Researcher: The target is the Por secretion system C-terminal sorting domain protein from Prevotellaceae, possibly just one domain of it.

Target sequence: MNEIPKSNEAEISFSQNILRITGGVGQVVYIYNVTGVCVMSMRVDSNDKRFDLNLHRGCYIVKVGKTVRKISVY

Starting nanobody, numbered sequentially along the chain: QVQLVESGGGLVQPGGSLRLSCAASGFSIGKYLTGWYRQAPGKQRELVARFFDEDVIAYADSVKGRFTISGDNAKNTVYLQMNSLKPEDTAVYYCNALDPYGPPPGGTYQYWGQGTQVTVSS

Predicted starting complex, target first:
């Protein structure tokens, strides 16, 4: 089967404390707090990767390659 | 070149108000995390407010309900409206911007303004 290679550009979604990354296999997810400190990093090892975040309440910036998303942890 | 230029500081009586402005050039404020820090004499610099993509991300507990951060993308300017000022708010206020697209790891790329003095005194 000839899979169409998608751009290695990740999509980031966050709902109910689950971070979901689709695409971007082989890239690293970086999570920064509001002061710019990287508080977590994780490798994307599948095309649909989910992370149950264990972070203090607050806002964070999630970066995978050139994809950037703000998330709120309640 | 990224530049941040603060204005609007000054001397004000307790209970008064000031509005600080941070004019940005070299980047679009809508793409960076922007914010205000302050540093009082003998104290560490502290985050006052953080702003990203038209949203307020954080306020320091000591300023909640009194200070409001906002942005105007057309003017590429970030504001801090400071109401009900107290002597404890006396500090140099710094505009800050974080480039969330900068190279990882080791944090985001940060830019600072020169600071503007706010003095709350009778």
């Amino acid at each position: 089967m000839n899979e169409i290679p998608k751009s290695n550009e990740a999509e980031i979604s966050f709902s109910q404390n689950i971070l979901r990354i689709t695409g971007g296999v082989g890239q690293v997810v970086y999570i920064y707090n509001v002061t710019g400190v990287c508080v977590m990093s994780m490798r994307v090892d599948s095309n649909d990767k989910r992370f149950d975040l264990n972070l203090h309440r607050g806002c964070y910036i999630v970066k995978v390659g050139k994809t950037v998303r703000k998330i709120s942890v309640y | 070149q990224v530049q941040l230029v603060e204005s609007g500081g000054g001397l004000v009586q307790p209970g008064g108000s000031l509005r600080l402005s941070c004019a940005a050039s070299g980047f679009s404020i809508g793409k960076y995390l922007t914010g205000w820090y302050r540093q009082a004499p003998g104290k560490q610099r502290e985050l006052v407010a953080r702003f990203f993509d038209e949203d307020v991300i954080a306020y320091a507990d000591s300023v909640k309900g009194r200070f409001t951060i906002s942005g105007d993308n057309a003017k590429n300017t970030v504001y801090l409206q400071m109401n009900s000022l107290k002597p404890e708010d006396t500090a140099v206020y710094y505009c800050n911007a974080l480039d969330p697209y900068g190279p990882p790891p080791g944090g985001t790329y940060q830019y600072w303004g020169q600071g503007t003095q706010v003095t709350v005194s009778s």

Modeller: All structures and binding outcomes here are computed predictions, not measurements.

Researcher: The first step is Leu98Val in the binder's CDR3. The starting design has no reliable placement on the target, so Leu98 has no known partners. Is this variant worth synthesizing for tighter binding?

Modeller: No, it is predicted to bind worse. Its placement is also uncertain, so contacts cannot explain the loss. The start remains the incumbent, the best design so far.

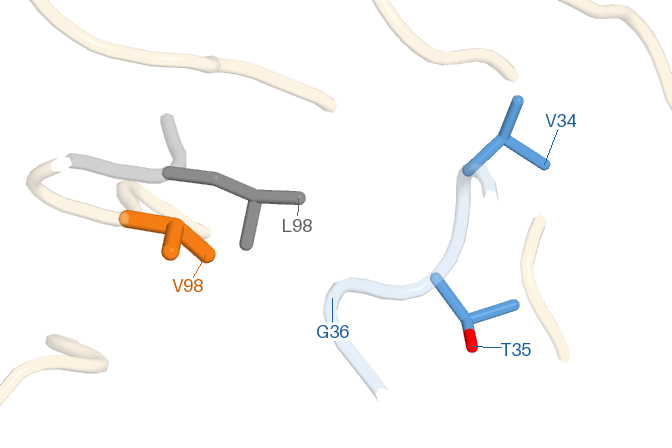
Leu98Val near target Val34, Thr35 and Gly36, with the old side chain gray, the new one orange and target residues blue. Throughout, dashed lines are the polar contacts of just the one model drawn; only those that persist from model to model count as bonds in the text.

Researcher: Is Tyr101Ser, at another CDR3 position with unknown partners, likely to hurt the interaction?

Modeller: Yes, the prediction is weaker binding. Serine gives up a large aromatic surface, but with neither design firmly placed, I cannot say what that surface does. The incumbent stays.

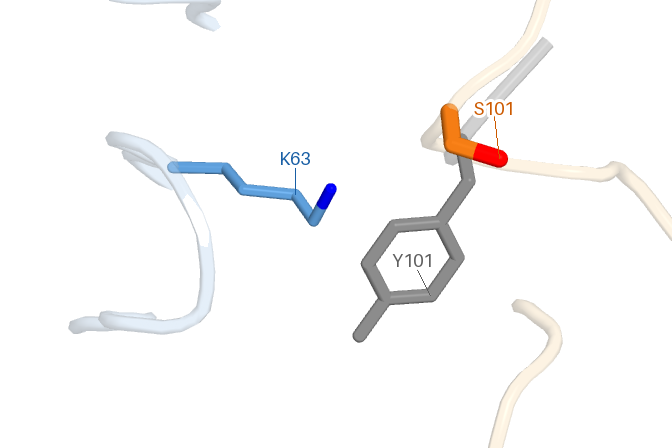
Tyr101Ser near target Lys63, with the old binder laid onto the new pose.

Researcher: Could Ile57Val in CDR2, also without assignable contacts, boost affinity?

Modeller: No, predicted binding stays about level. The side chain is a little shorter but still branched and hydrophobic, and the pose remains unresolved. Ile57 stays.

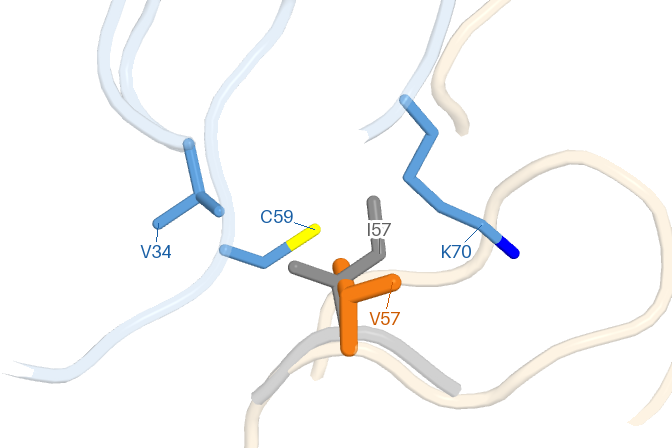
Ile57Val near target Val34, Cys59 and Lys70.

Researcher: Gly107 in CDR3 has no established partner either. Is Gly107Arg worth making?

Modeller: Probably not, as computed binding looks essentially unchanged. Adding a long, positive side chain here does not settle the binder on the target, and the edit is dropped.

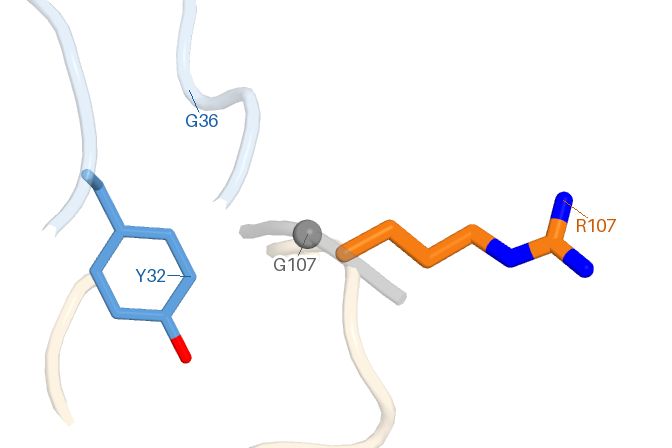
Gly107Arg near target Tyr32 and Gly36.

Researcher: Would Glu54Asp in CDR2 harm binding? The contacts of Glu54 are likewise unknown.

Modeller: No, it is predicted to help, and it becomes the incumbent. The binder now has a credible pose, although Asp54 makes no consistent contact with the target. The charge is the same and the side chain shorter, so the benefit may be indirect, perhaps through the shape of the CDR2 turn.

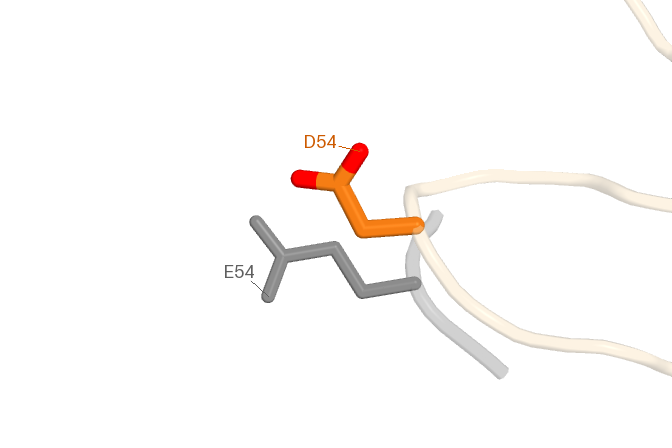
Glu54Asp, with no target residue close enough to be drawn.

Researcher: In this incumbent, binder Tyr101 rests against target Val68. Could Tyr101Ser strengthen binding in this setting?

Modeller: No, it again reduces predicted binding. Ser101 only grazes target Lys63 and no longer covers Val68. The likely cost is the hydrophobic contact between the ring and the valine. Tyr101 stays.

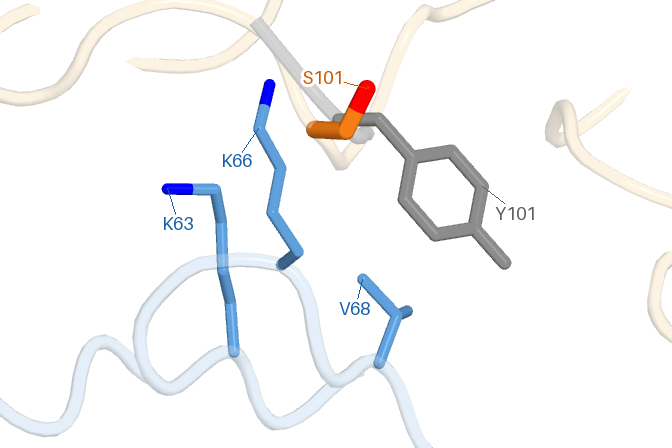
Tyr101Ser near target Lys63, Lys66 and Val68.

Researcher: Next come Arg50Leu in CDR2 and Thr108Tyr in CDR3 together. Arg50 lies against target Val34 and hydrogen-bonds to its backbone, while Thr108 just brushes target Tyr32 and Gly36. Does the pair merit synthesis?

Modeller: No, it is expected to bind far worse, and is discarded. The binder loses its defined pose. Leucine's side chain cannot make the hydrogen bond, which is a plausible cause, but this step cannot separate the two edits.

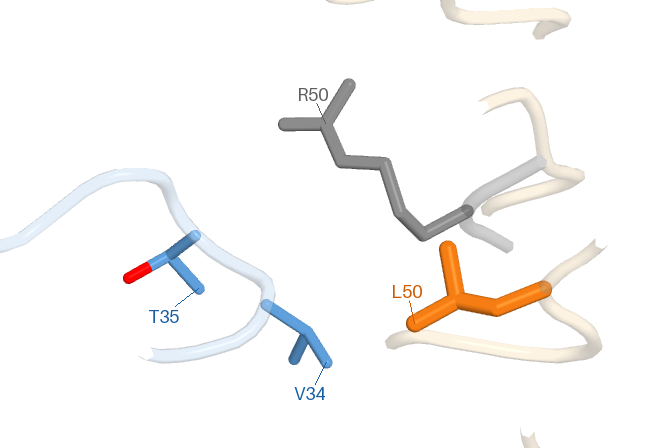
Arg50Leu near target Val34 and Thr35.

Researcher: What about Arg50Trp with Asp53Trp, both in CDR2? Arg50 holds target Val34, and Asp53 sits against target Lys70 in a salt bridge. Is that likely to hurt?

Modeller: Yes, badly, according to the prediction, and no dependable pose remains. Bulky rings replace two charged groups that each have a polar partner. Either replacement could be responsible, and neither is kept.

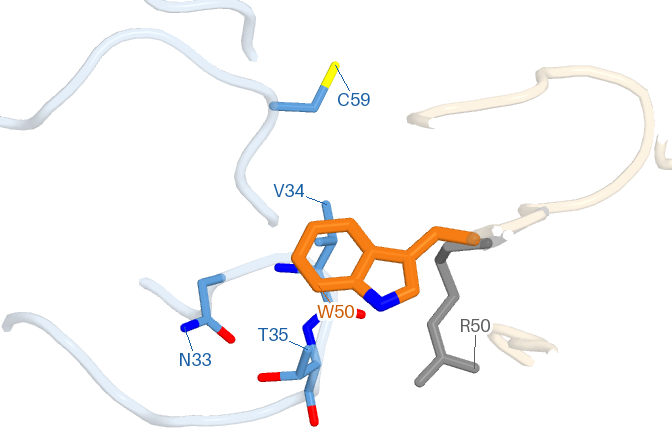
Arg50Trp near target Asn33, Val34, Thr35 and Cys59, with the variant laid onto the earlier design's pose.

Researcher: Could Arg50Phe with Tyr101Ile raise affinity? The old residues contact target Val34 and Val68, respectively.

Modeller: No, predicted binding falls sharply and the placement becomes uncertain. Both new side chains are hydrophobic, but matching the valines' greasy character is apparently not enough. The pair removes both a hydrogen-bond donor and the ring on Val68, so I cannot divide the blame. The incumbent stands.

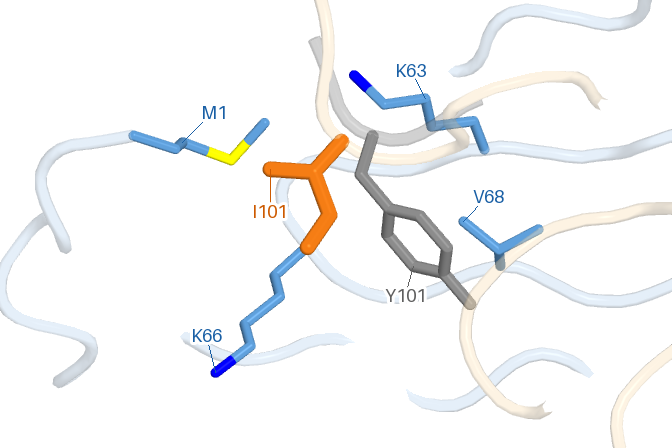
Tyr101Ile near target Met1, Lys63, Lys66 and Val68.

Researcher: Pro103 in CDR3 has no lasting contact with the target. Is Pro103Glu worth synthesizing?

Modeller: No, it is modelled to bind worse, with no trustworthy pose. No lost contact at this position explains that. Proline restricts the backbone, so it may help hold the loop in shape, and it stays.

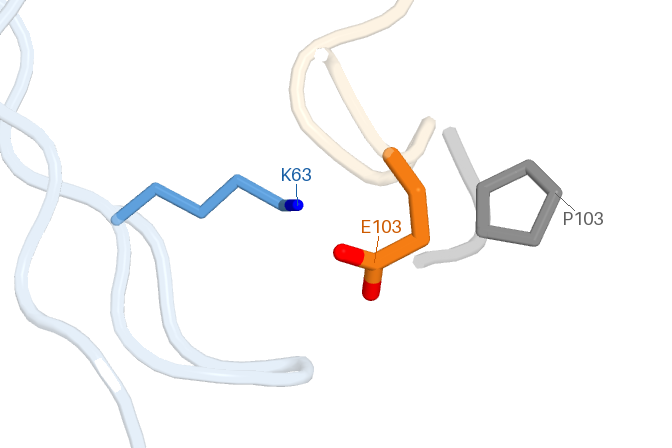
Pro103Glu near target Lys63.

Researcher: Pro100Lys and Gly102Tyr change CDR3 together. Pro100 leans on target Val68, and the backbone of Gly102 hydrogen-bonds to target Lys63. Would they damage the interaction?

Modeller: Yes, the predicted loss is large, and the binder has no clear position. A new lysine near target Lys63 could be repelled, and replacing both a proline and a glycine could reshape the loop. These remain guesses about a paired change, which is not carried forward.

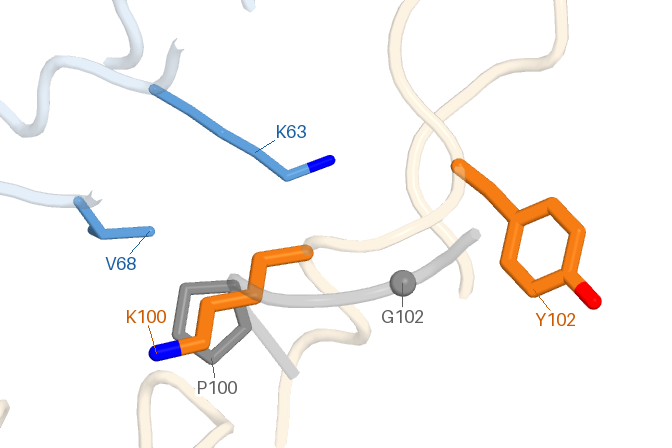
Pro100Lys and Gly102Tyr near target Lys63 and Val68.

Researcher: Could Arg50Ser alone improve binding? It puts a small polar residue where arginine touches target Val34 and bonds to its backbone.

Modeller: No, computed binding is much weaker and the pose is no longer reliable. This isolates position 50. Serine can donate a hydrogen bond, but probably lacks the length to reach that backbone or cover the valine. Arg50 stays.

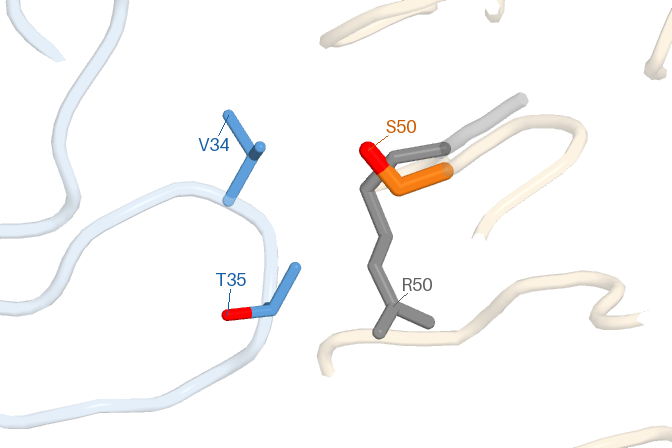
Arg50Ser near target Val34 and Thr35.

Researcher: Gly106 in CDR3 makes no regular contact with the target. Is there a case for making Gly106Gln?

Modeller: Probably not, since predicted binding hardly changes. Gln106 finds no steady partner either. Binder Pro100 loses its contact with target Val68 at little apparent cost, suggesting that this contact is dispensable here. The incumbent stays.

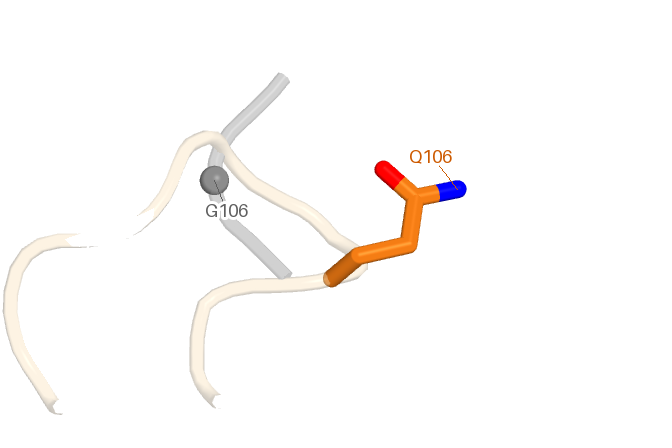
Gly106Gln, with the old binder laid onto the new pose and no target residue close enough to be drawn.

Researcher: Tyr109, also in CDR3, has no stable partner on the target. Is Tyr109Arg likely to hurt?

Modeller: No, it should help, by the prediction, and it joins Asp54 in the new incumbent. Arg109 has no persistent target contact in this design either, so the contacts do not explain the gain. An effect on loop conformation is one possibility.

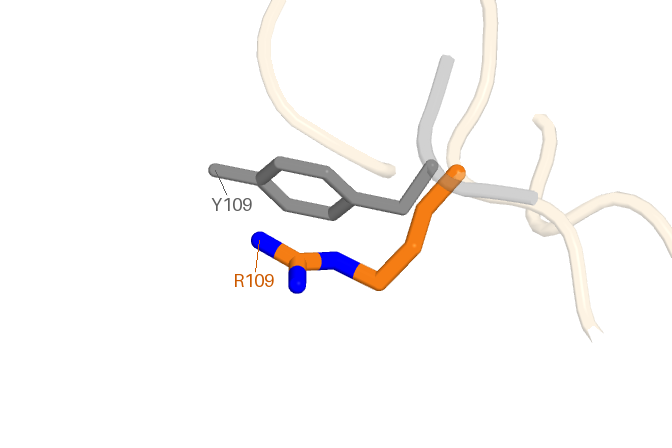
Tyr109Arg, with no target residue close enough to be drawn.

Researcher: Asp55 in CDR2 forms a salt bridge with target Lys70. Could Asp55Glu boost affinity?

Modeller: No, it greatly reduces predicted binding. Glu55 keeps the salt bridge, and binder Pro100 gains a backbone hydrogen bond to target Lys63, but binder Phe52 loses its backbone hydrogen bond to Lys70. The longer side chain probably shifts CDR2 against the target strand, so the same charge is not sufficient. Asp55 stays.

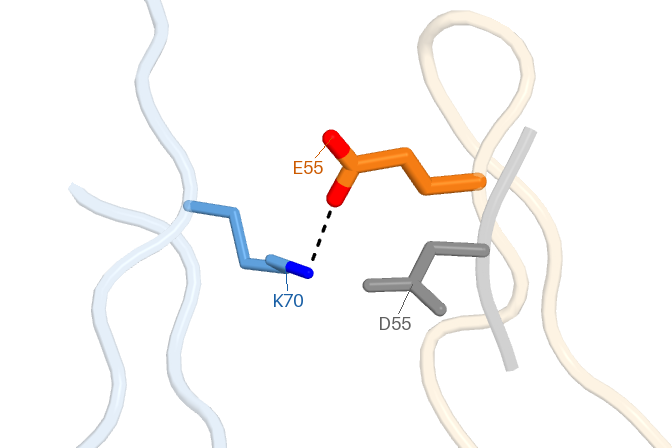
Asp55Glu near target Lys70.

Researcher: Is Gly102Leu worth synthesizing? The CDR3 glycine hydrogen-bonds to target Lys63 through its backbone.

Modeller: No, it is expected to bind worse. Leu102 only skims target Tyr32 and Lys63, and the backbone hydrogen bonds to Lys63 from both position 102 and binder Tyr101 disappear. The loop, as arranged here, seems to accommodate the added side chain poorly. The incumbent holds.

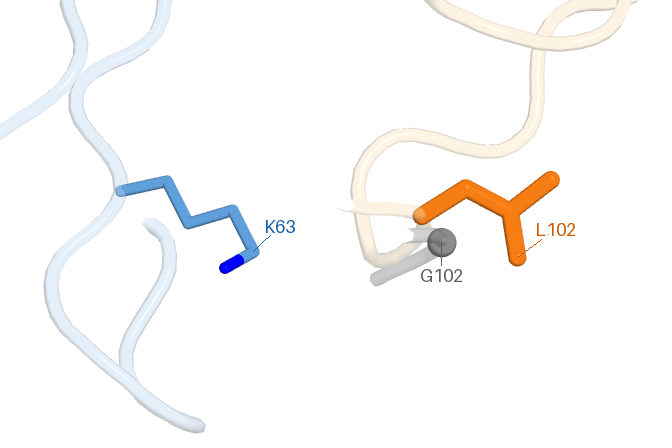
Gly102Leu near target Lys63.

Researcher: Would Arg50Leu by itself hurt, given the arginine's contact and hydrogen bond with target Val34?

Modeller: Yes, predicted binding drops steeply, and the pose becomes undefined. So this edit is damaging even without Thr108Tyr. Taken with the serine variant, it suggests that the position needs reach and hydrogen bonding together. Arg50 is retained.

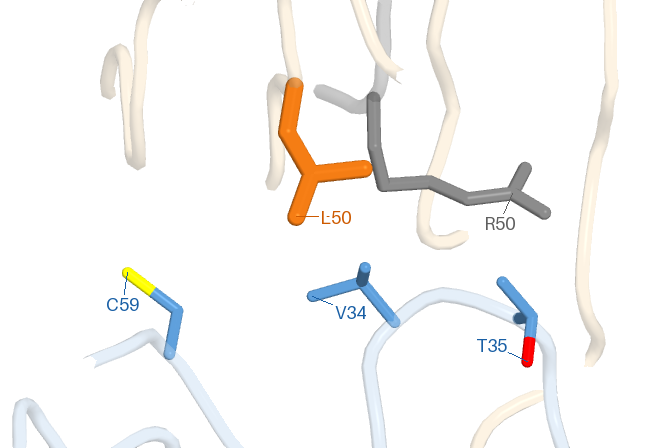
Arg50Leu near target Val34, Thr35 and Cys59.

Researcher: Could Gly102Leu with Pro105Asp strengthen binding? In CDR3, the Gly102 backbone bonds to target Lys63, and Pro105 lies on target Tyr30.

Modeller: Yes, the predicted gain is large, and this becomes the incumbent. The Leu102 backbone now hydrogen-bonds to target Tyr32, while Asp105 has no steady partner. Binder Pro103 gains contact with target Tyr30 and Lys63, and binder Pro104 with target Cys38.

Removing Pro105 may let the loop settle differently, making room for leucine and bringing the neighbouring prolines onto the target. Gly102Leu alone is unfavorable and Pro105Asp is untested alone, so the credit goes to the pair.

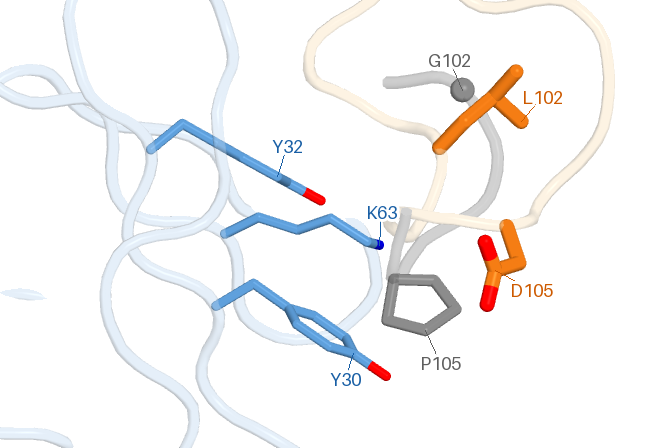
Gly102Leu and Pro105Asp near target Tyr30, Tyr32 and Lys63.

Researcher: Which design is best overall?

Modeller: This last one, carrying Glu54Asp, Gly102Leu, Pro105Asp and Tyr109Arg. It is predicted to bind far better than the start, with a confidently modelled interface.

Final sequence: QVQLVESGGGLVQPGGSLRLSCAASGFSIGKYLTGWYRQAPGKQRELVARFFDDDVIAYADSVKGRFTISGDNAKNTVYLQMNSLKPEDTAVYYCNALDPYLPPDGGTRQYWGQGTQVTVSS

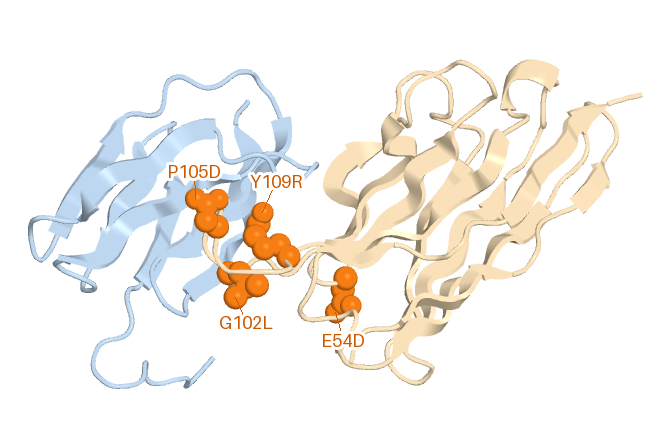
The whole final complex, with the target pale blue, the binder pale orange and side chains that differ from the start as orange spheres.

Researcher: What does this target want from a binder?

Modeller: The predictions favor hydrophobic coverage of its strands and adjoining loop, secured by well-placed polar contacts. At target Val34, they favor the long donor side chain of binder Arg50, with binder Ile57 and Ala58 alongside and framework Leu47 against target Thr35. At target Lys70, they favor a short acid, binder Asp55, plus backbone hydrogen bonds from binder Phe52 and Asp53. Phe52 also covers target Ile61 and Val68, and CDR1 Leu33 adds to the contact with Ile61.

In CDR3, they favor the ring of Tyr101 on target Val68, with its backbone bonded to target Lys63. Binder Pro103 and Pro104 cover the patch around target Tyr30, in a loop carrying Leu102 and Asp105 together. In the final model, binder Arg109 also lies against target Tyr32 and hydrogen-bonds to the backbone of target Gly36.

The predictions argue against replacing the binder's Arg50, lengthening Asp55, shrinking Tyr101 to serine, putting glutamate at 103 or adding Leu102 alone. They favor aspartate at 54 even without a direct contact, which suggests that residues shaping the loops deserve as much attention as those touching the target.